Recognition of a HicA family toxin by a designed minibinder

A cysteine, the only one in the target's sequence, sat in a strand at the heart of the binding site. The target was a type II toxin-antitoxin system HicA family toxin from Bacteroidota, and the binder a helical protein of 90 residues. All structures and binding effects described here were computed, not measured in a laboratory.

Target sequence: MFKYTKHSLKKIEALLEAQGYKVRYEKGSFQSGYCIVENRKIAVINRFFDTEGRINTLLEILGTIEVDETQFEDPKQLKFYRDLQRMGAPEDSTEEEPTEETAEP

Starting binder: GNNYKKYTPEEMMKGLYDILKHLYDEESPKFLGALVQAYKLIYNEEVQKYFAKAIEEYKNTKDKEKKREIAEEVEEYLDKKYKEEYLKNQ

A model of the two together, with the target as the first chain:
């Protein structure tokens, strides 16, 4: 089962970093978002967000960008990404079984 | 006539990057925030016309004080236009 922890946050950050994004936590009046300039990919998140807010913002960005799965070099990272996609799929009863962060079988 | 169709969105973002560096360190929150605002607006045709004009004026100006004034005007435009477009899209 996916949990809103600092561990999960770091894993989601790593997904974006594998796609070439630099993740920044900044103070300011700007809305969180991303940009691509000169082949640089930057995601900017409000520093005042707690762990859950940061995770939700990064997941929104991750769902918006064009993801190249071949850039997930670690098989565990690729599996984590695909597990996230299943959790976000429109499936009304997926909450019935609590699943921890997927171990292999 | 405007020259905005002369620039791709990527080329406009590069031009804006160079302009905004006059105001802020490129690692500062204000610089990064302005880039995100510009990126969200870059496909708006009215905004593209404005940016192309600003980029041309910036490139053709050698006076550092005038370059800084152009940068300040661009930042003010971004803030106004972002608020305007964001509220209209709700």
């Amino acid at each position: 089962m996916f949990k809103y922890t600092k561990h999960s946050l770091k894993k989601i950050e790593a997904l974006l970093e594998a796609q070439g994004y630099k993740v920044r936590y900044e103070k300011g009046s700007f809305q969180s978002g991303y940009c691509i300039v000169e082949n640089r990919k930057i995601a900017v998140i409000n520093r005042f967000f707690d762990t859950e807010g940061r995770i939700n913002t990064l997941l929104e960005i991750l769902g918006t960008i064009e993801v190249d799965e071949t850039q997930f070099e670690d098989p565990k990272q690729l599996k984590f990404y695909r597990d996230l996609q299943r959790m976000g799929a429109p499936e009304d009863s997926t909450e019935e079984e609590p699943t921890e962060e997927t171990a292999e079988p | 006539g405007n020259n905005y169709k002369k620039y791709t969105p990527e080329e406009m973002m590069k031009g804006l990057y160079d302009i905004l560096k006059h105001l802020y360190d490129e690692e500062s929150p204000k610089f990064l925030g302005a880039l995100v605002q510009a990126y969200k607006l870059i496909y708006n045709e009215e905004v593209q016309k404005y940016f192309a004009k600003a980029i041309e004026e910036y490139k053709n100006t050698k006076d550092k004080e005038k370059k800084r004034e152009i940068a300040e005007e661009v930042e003010e435009y971004l803030d106004k236009k972002y608020k305007e477009e964001y509220l209209k899209n709700q």

In the starting model, the binder's second helix laid Val36 and Tyr39 along the target strand bearing Cys35, while its Leu32 rested on target Arg24 and Ile42. At one end of the site, the first helix met target Val37, Glu38 and Arg40. At the other, binder Lys40 and Tyr82 reached the target loop spanning Ser29 to Ser32. Each mutant was made from the running best and compared with it, and every change was in the binder.

1. Bearing p.Tyr17Glu + p.Leu35Phe + p.Val36Ala, the binder was predicted to bind much less strongly. Tyr17 had rested on target Val37 and hydrogen-bonded to target Arg40, Leu35 had grazed target Cys35 and Val37, and Val36 had covered target Gly33, Tyr34 and Val44. No reliable pose emerged. Removing a ring, enlarging a leucine and trimming a valine could each have spoiled the fit. The starting design stayed.

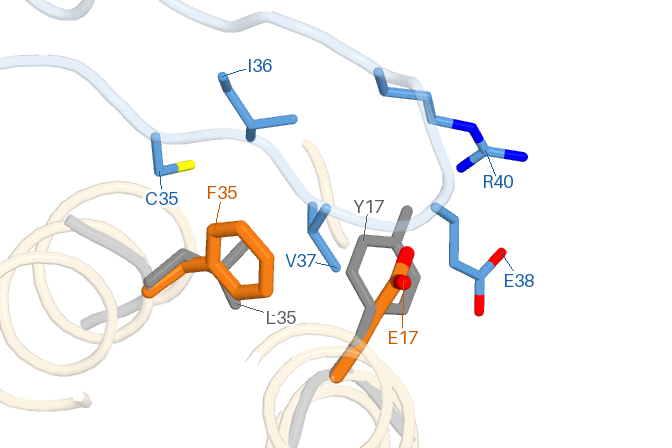
The p.Tyr17Glu and p.Leu35Phe changes, overlaid on the earlier pose near target Cys35, Val37 and Arg40, with old side chains gray, new ones orange and target residues blue. Only one of the repeated predictions is pictured each time, with dashes for its possible hydrogen bonds; only those that persist from model to model count as bonds in the text.

2. With p.Lys14Arg + p.Val36Lys + p.Tyr39Glu present, the binder's predicted hold loosened sharply. Lys14 had formed a salt bridge with target Glu38, which arginine could in principle preserve. Val36 and Tyr39, however, had covered the Cys35 strand, where burying charges would probably be costly. The mutant could not be placed with confidence, and no single change could be blamed.

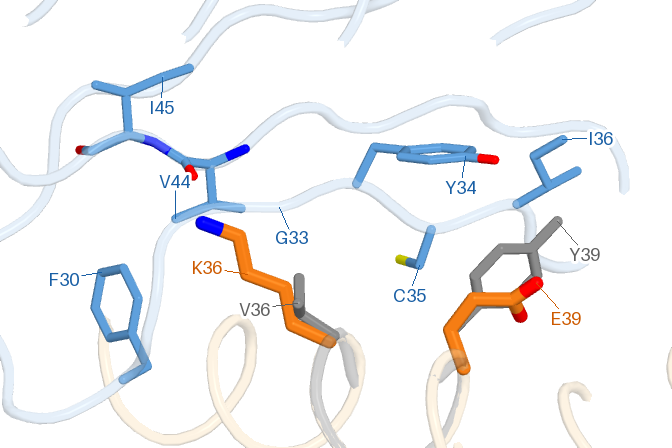
The p.Val36Lys and p.Tyr39Glu changes, overlaid on the earlier pose beside target Tyr34, Cys35, Ile36 and Val44.

3. When p.Lys40Arg was applied, binding was expected to strengthen. In the second helix, lysine had hydrogen-bonded to the backbone of target Ser32; arginine instead lay against target Gln31 and hydrogen-bonded to it. Its flat guanidinium group, rich in donors, plausibly suited this polar loop. Binder Val36 also gained contact with target Cys35, although the Lys14 salt bridge and Leu32's packing were lost. This became the running best.

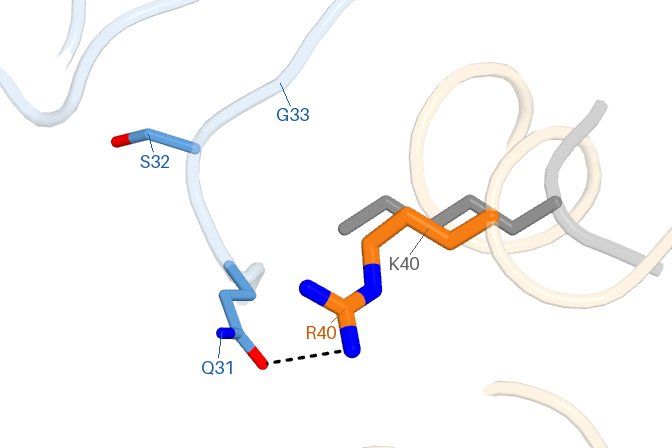
The p.Lys40Arg change beside target Gln31, Ser32 and Gly33.

4. Introducing p.Thr8Ser gave tighter predicted binding. Neither residue at this loop position touched the target steadily. Binder Leu32 recovered its packing on target Arg24 and Ile42, while Val36 slipped off target Cys35. Any benefit of dropping the methyl group was presumably indirect. The change was carried forward.

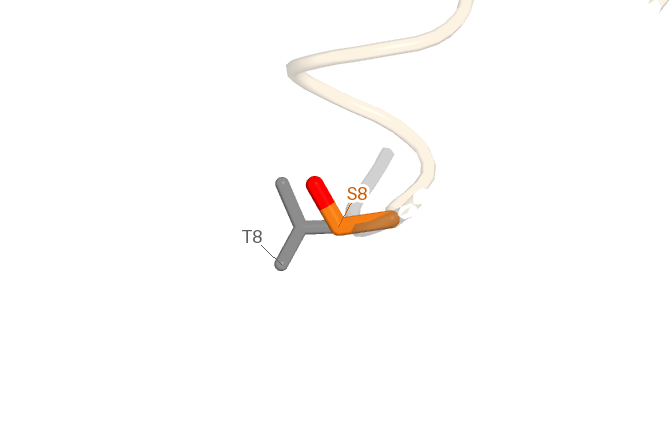
The p.Thr8Ser change, with no target residue near enough to draw.

5. Following p.His22Ala + p.Ile42Tyr + p.Tyr82Glu, the modelled complex was far less stable. Binder His22 and Ile42 had made no lasting target contact, whereas Tyr82, in the fourth helix, had lain against target Ser29, Phe30 and Gln31. No dependable pose was found. Losing that ring was the obvious suspect, though the other changes might have disturbed the binder's fold.

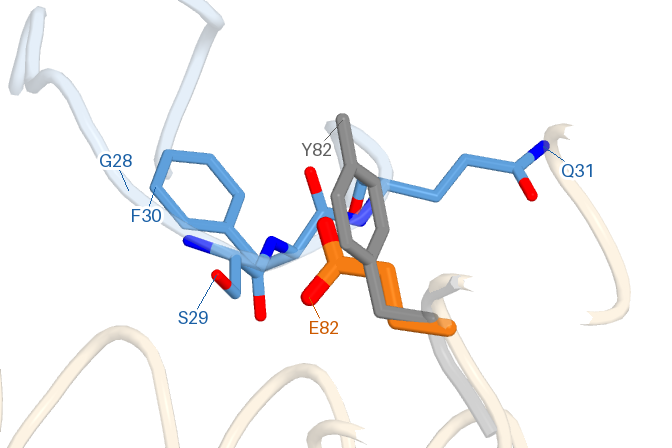
The p.Tyr82Glu change, overlaid on the earlier pose near target Ser29, Phe30 and Gln31.

6. For the p.Tyr39Gln mutant, the interface was predicted to bind worse. Tyrosine had spread over target Tyr34, Cys35 and Ile36. Glutamine still touched Tyr34 and Cys35 but exchanged packing on Ile36 for a hydrogen bond to its backbone, apparently poor compensation for a broad ring. Binder Asp18 also came close to the like charge of target Glu38. Tyrosine was retained.

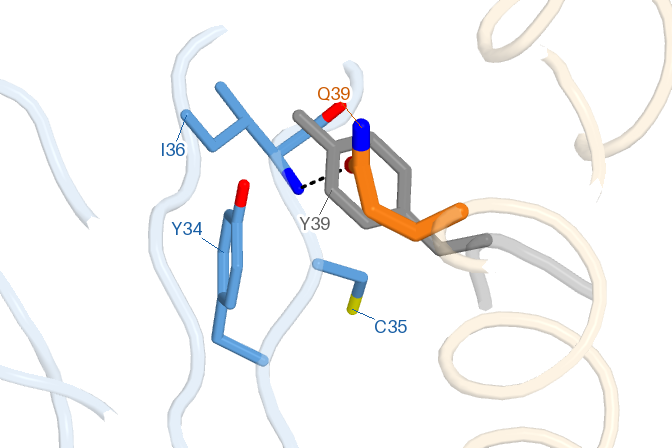
The p.Tyr39Gln change against target Tyr34, Cys35 and Ile36.

7. Bearing p.Lys6Asp + p.Lys64Pro + p.Glu85Asn, the binder was computed to bind more strongly. Positions 6 and 64 had no steady target contact before or after. In the fourth helix, Glu85 had only brushed target Gln31, whereas asparagine hydrogen-bonded to it. Pairing neutral amides offered a reasonable explanation, but no mutant isolated it. All three changes entered the running best.

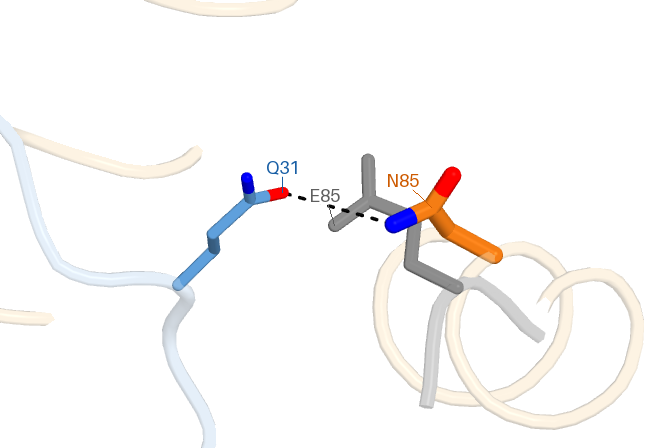
The p.Glu85Asn change beside target Gln31.

8. With p.Tyr82Glu alone, the predicted hold loosened greatly. Tyrosine had rested on target Ser29 and Phe30; glutamate merely grazed target Gln31, and binder Leu35 lost contact with target Cys35. A carboxylate was probably a poor substitute for a ring beside phenylalanine. This change could thus have sufficed for the result in mutant 5.

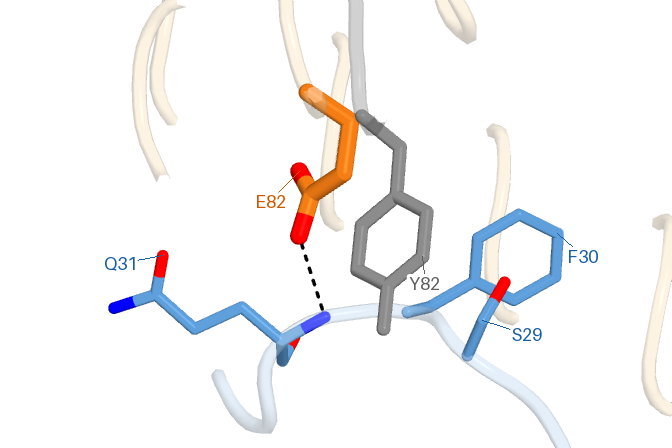
The p.Tyr82Glu change near target Ser29, Phe30 and Gln31.

9. When p.Tyr39Gln was applied to the newer running best, binding was expected to weaken markedly. Glutamine again traded packing on target Ile36 for a backbone hydrogen bond. Binder Glu26 and Glu27 lost their links to target Arg40, and Tyr82 shifted from target Ser29 toward Gln31. The ring at position 39 seemed to help seat the whole binder.

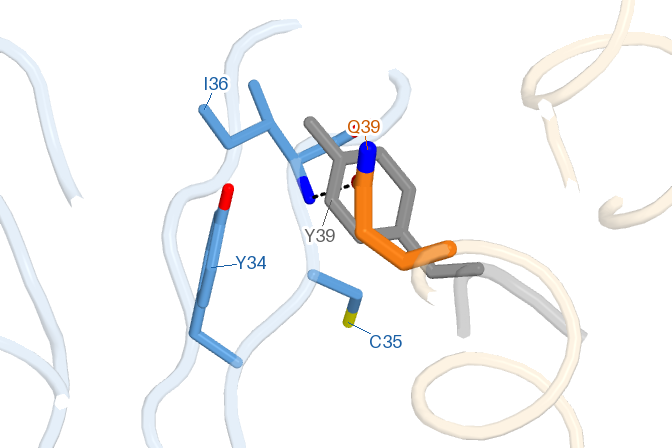
The p.Tyr39Gln change alongside target Tyr34, Cys35 and Ile36.

10. Introducing p.Gln37Ala gave much looser predicted binding. This second-helix glutamine had only skimmed target Phe30 and Gln31, and alanine made no steady contact, while binder Arg40 gained a hydrogen bond to Gln31. Such small differences did not explain so large a loss. Glutamine stayed.

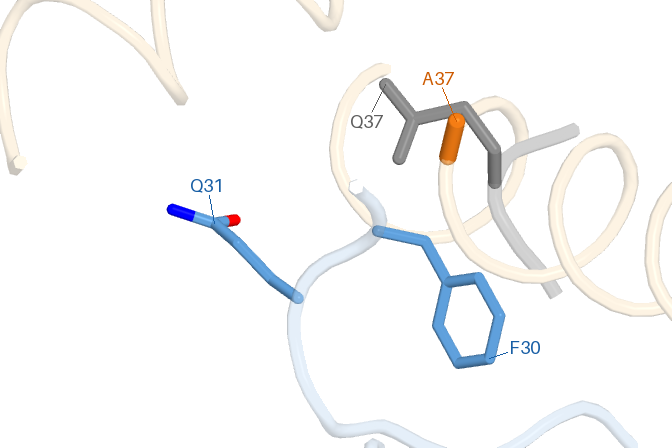
The p.Gln37Ala change near target Phe30 and Gln31.

11. Following p.Lys62Asp, the modelled complex was about equally stable. Neither side chain engaged the target from this loop, which probably explained why reversing the charge mattered so little. The change was not kept.

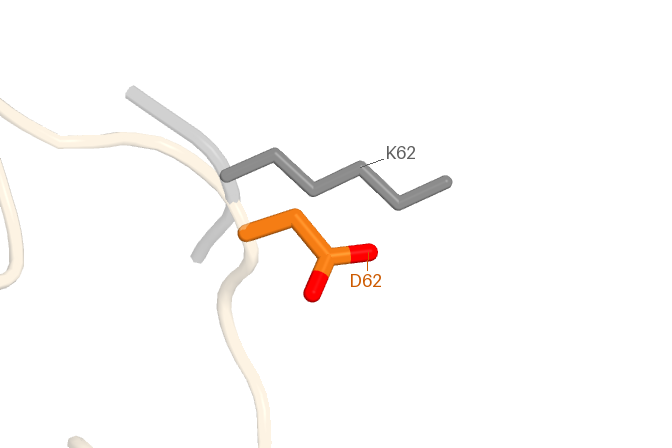
The p.Lys62Asp change, with no target residue within drawing range.

12. For the p.His22Ala mutant, the interface was predicted to bind about as before. This first-helix position had no regular target contact with either residue, making it an unlikely cause of the loss in mutant 5. The running best kept histidine.

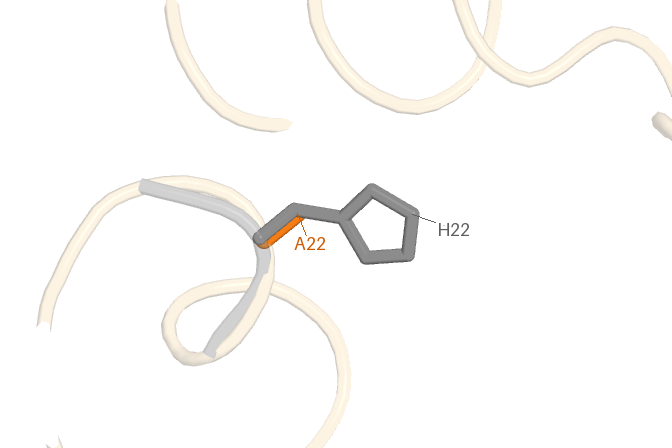
The p.His22Ala change, with no target residue close enough to show.

13. Bearing p.Leu35Phe alone, the binder was predicted to bind far less strongly. Leucine had rested on target Cys35, and phenylalanine reached target Val37 as well. Other contacts formed, including a salt bridge from binder Glu26 to target Arg40, but the first helix suffered: Met13 left target Val37, Lys14 stopped packing on target Glu38, and Tyr17 lost its hydrogen bond to target Arg40. The larger ring appeared to crowd that helix away.

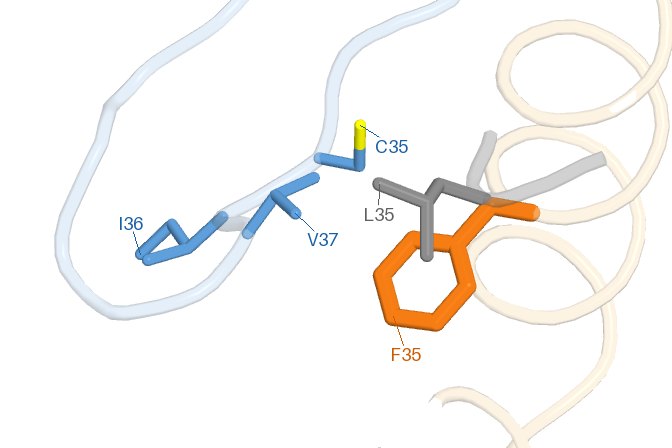
The p.Leu35Phe change against target Cys35, Ile36 and Val37.

14. With p.Glu26Gln present, the computed hold loosened considerably. This loop glutamate had made a backbone hydrogen bond with target Arg40; glutamine made no stable contact. Binder Tyr17 also lost that arginine, and Leu35 left target Cys35, despite new contacts with target Gln31. The negative charge may have helped keep the arginine in place for its other partners.

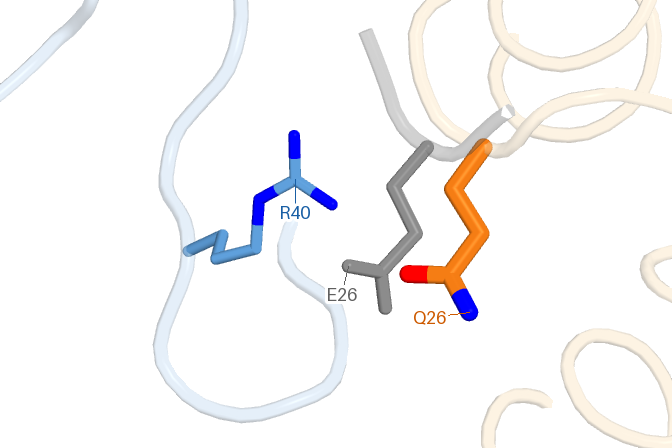
The p.Glu26Gln change near target Arg40.

15. When p.Asn2Pro + p.Tyr39Gln + p.Tyr77Phe was applied, binding was expected to weaken. Positions 2 and 77 had no steady target contact in either form. Gln39 once more bonded to the backbone of target Ile36 instead of packing on it, and binder Tyr17 and Glu26 lost contacts with target Arg40. The decline was milder than in mutant 9, for reasons the contacts left unclear.

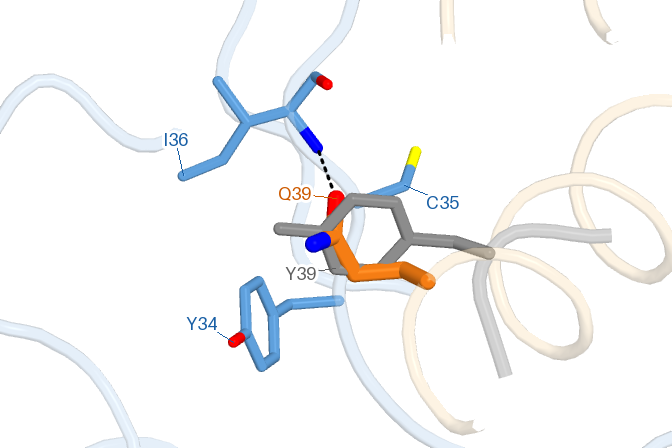
The p.Tyr39Gln change next to target Tyr34, Cys35 and Ile36.

16. Introducing p.Gln37Glu + p.Tyr82Glu + p.Asn85Glu gave far looser predicted binding. The original residues had all faced one target loop, with Gln37 skimming Phe30 and Gln31, Tyr82 lying on Ser29 and Phe30, and Asn85 bonding to Gln31. No trustworthy pose remained. Clustered carboxylates may have repelled each other beside this uncharged segment, although p.Tyr82Glu had been very costly even alone.

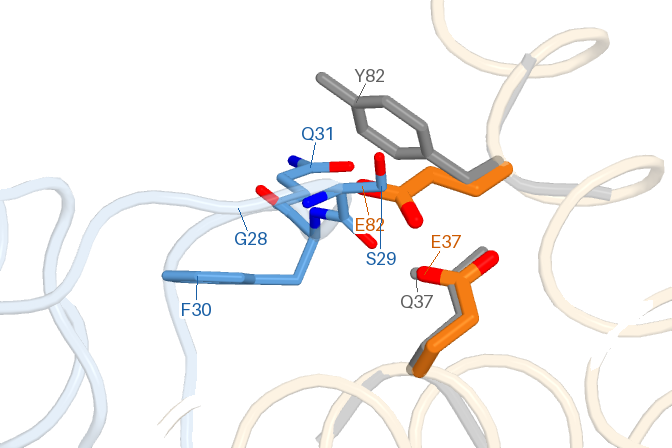
The p.Tyr82Glu and p.Gln37Glu changes, overlaid on the earlier pose near target Ser29, Phe30 and Gln31.

17. Following p.Tyr39Ile, the modelled complex was much less stable. Tyrosine's cover over target Tyr34, Cys35 and Ile36 gave way to an uncertain pose. Hydrophobicity alone was evidently insufficient: taken with the glutamine mutants, this suggested a need for the reach and flat face of the ring.

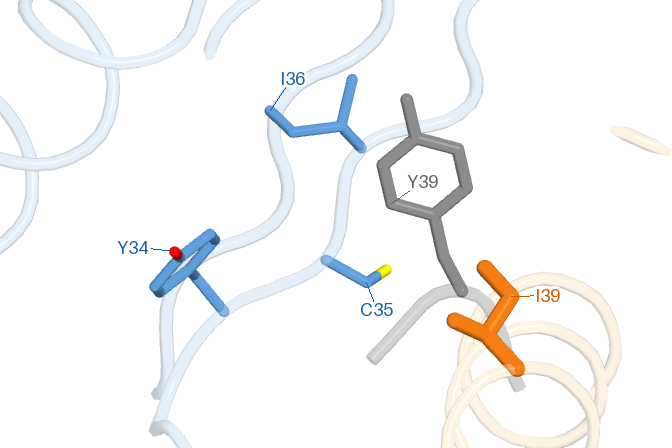
The p.Tyr39Ile change beside target Tyr34, Cys35 and Ile36.

18. For the p.Met13Trp mutant, the interface was predicted to bind far worse. Methionine had settled on target Val37 from the first helix, while the tryptophan mutant had no convincing placement. A rigid indole probably could not fit where a slender, flexible chain had lain.

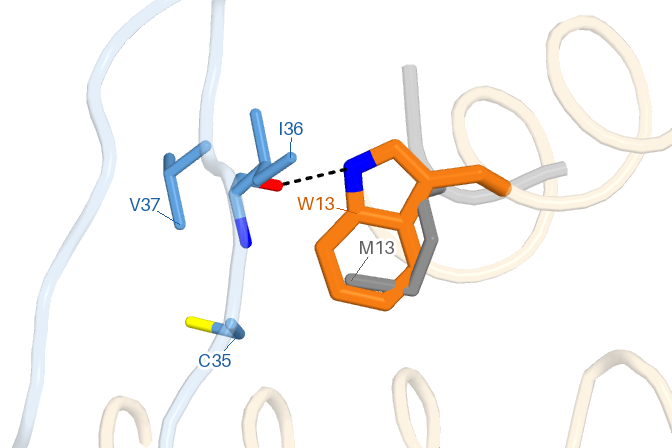
The p.Met13Trp change near target Cys35, Ile36 and Val37.

The best design overall was mutant 7, carrying p.Lys6Asp + p.Thr8Ser + p.Lys40Arg + p.Lys64Pro + p.Glu85Asn. It was predicted to bind far better than the starting design, and its interface was modelled with confidence.

Final binder: GNNYKDYSPEEMMKGLYDILKHLYDEESPKFLGALVQAYRLIYNEEVQKYFAKAIEEYKNTKDPEKKREIAEEVEEYLDKKYKENYLKNQ

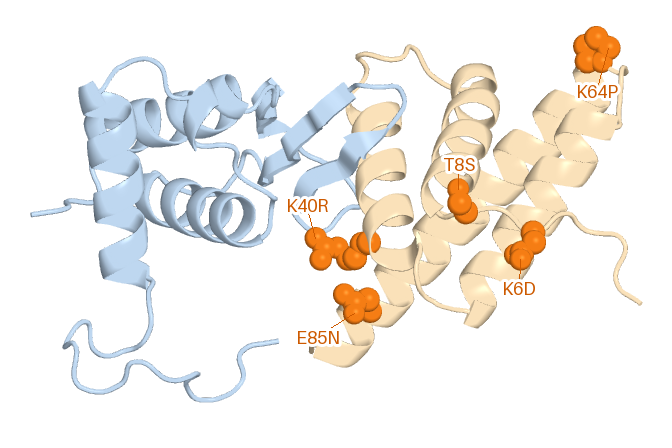
The whole final complex, with the target pale blue, the binder pale orange and side chains differing from the start as orange spheres.

Over the target's Cys35 strand, the predictions favored closely fitted side chains: an aromatic ring at binder position 39, leucine at 35 and a slim methionine at 13. Binder Val36 and Leu32 completed this nonpolar patch, though neither was changed alone.

Around target Arg24, Glu38 and Arg40, the favored design offered complementary partners. Binder Glu27 formed salt bridges with the arginines, Lys14 paired with Glu38, and Tyr17 and Glu26 hydrogen-bonded to target Arg40. Of these, only Glu26 was tested singly, and its charge seemed to matter.

At the target's Ser29 to Ser32 loop, the predictions favored binder Tyr82 against Phe30, arginine at 40, glutamine at 37 and, less certainly, asparagine at 85. They argued against extra bulk at 13 or 35, removing the ring at 39, trimming 37, neutralizing 26 and placing an acid at 82, even where the substitution brought new contacts.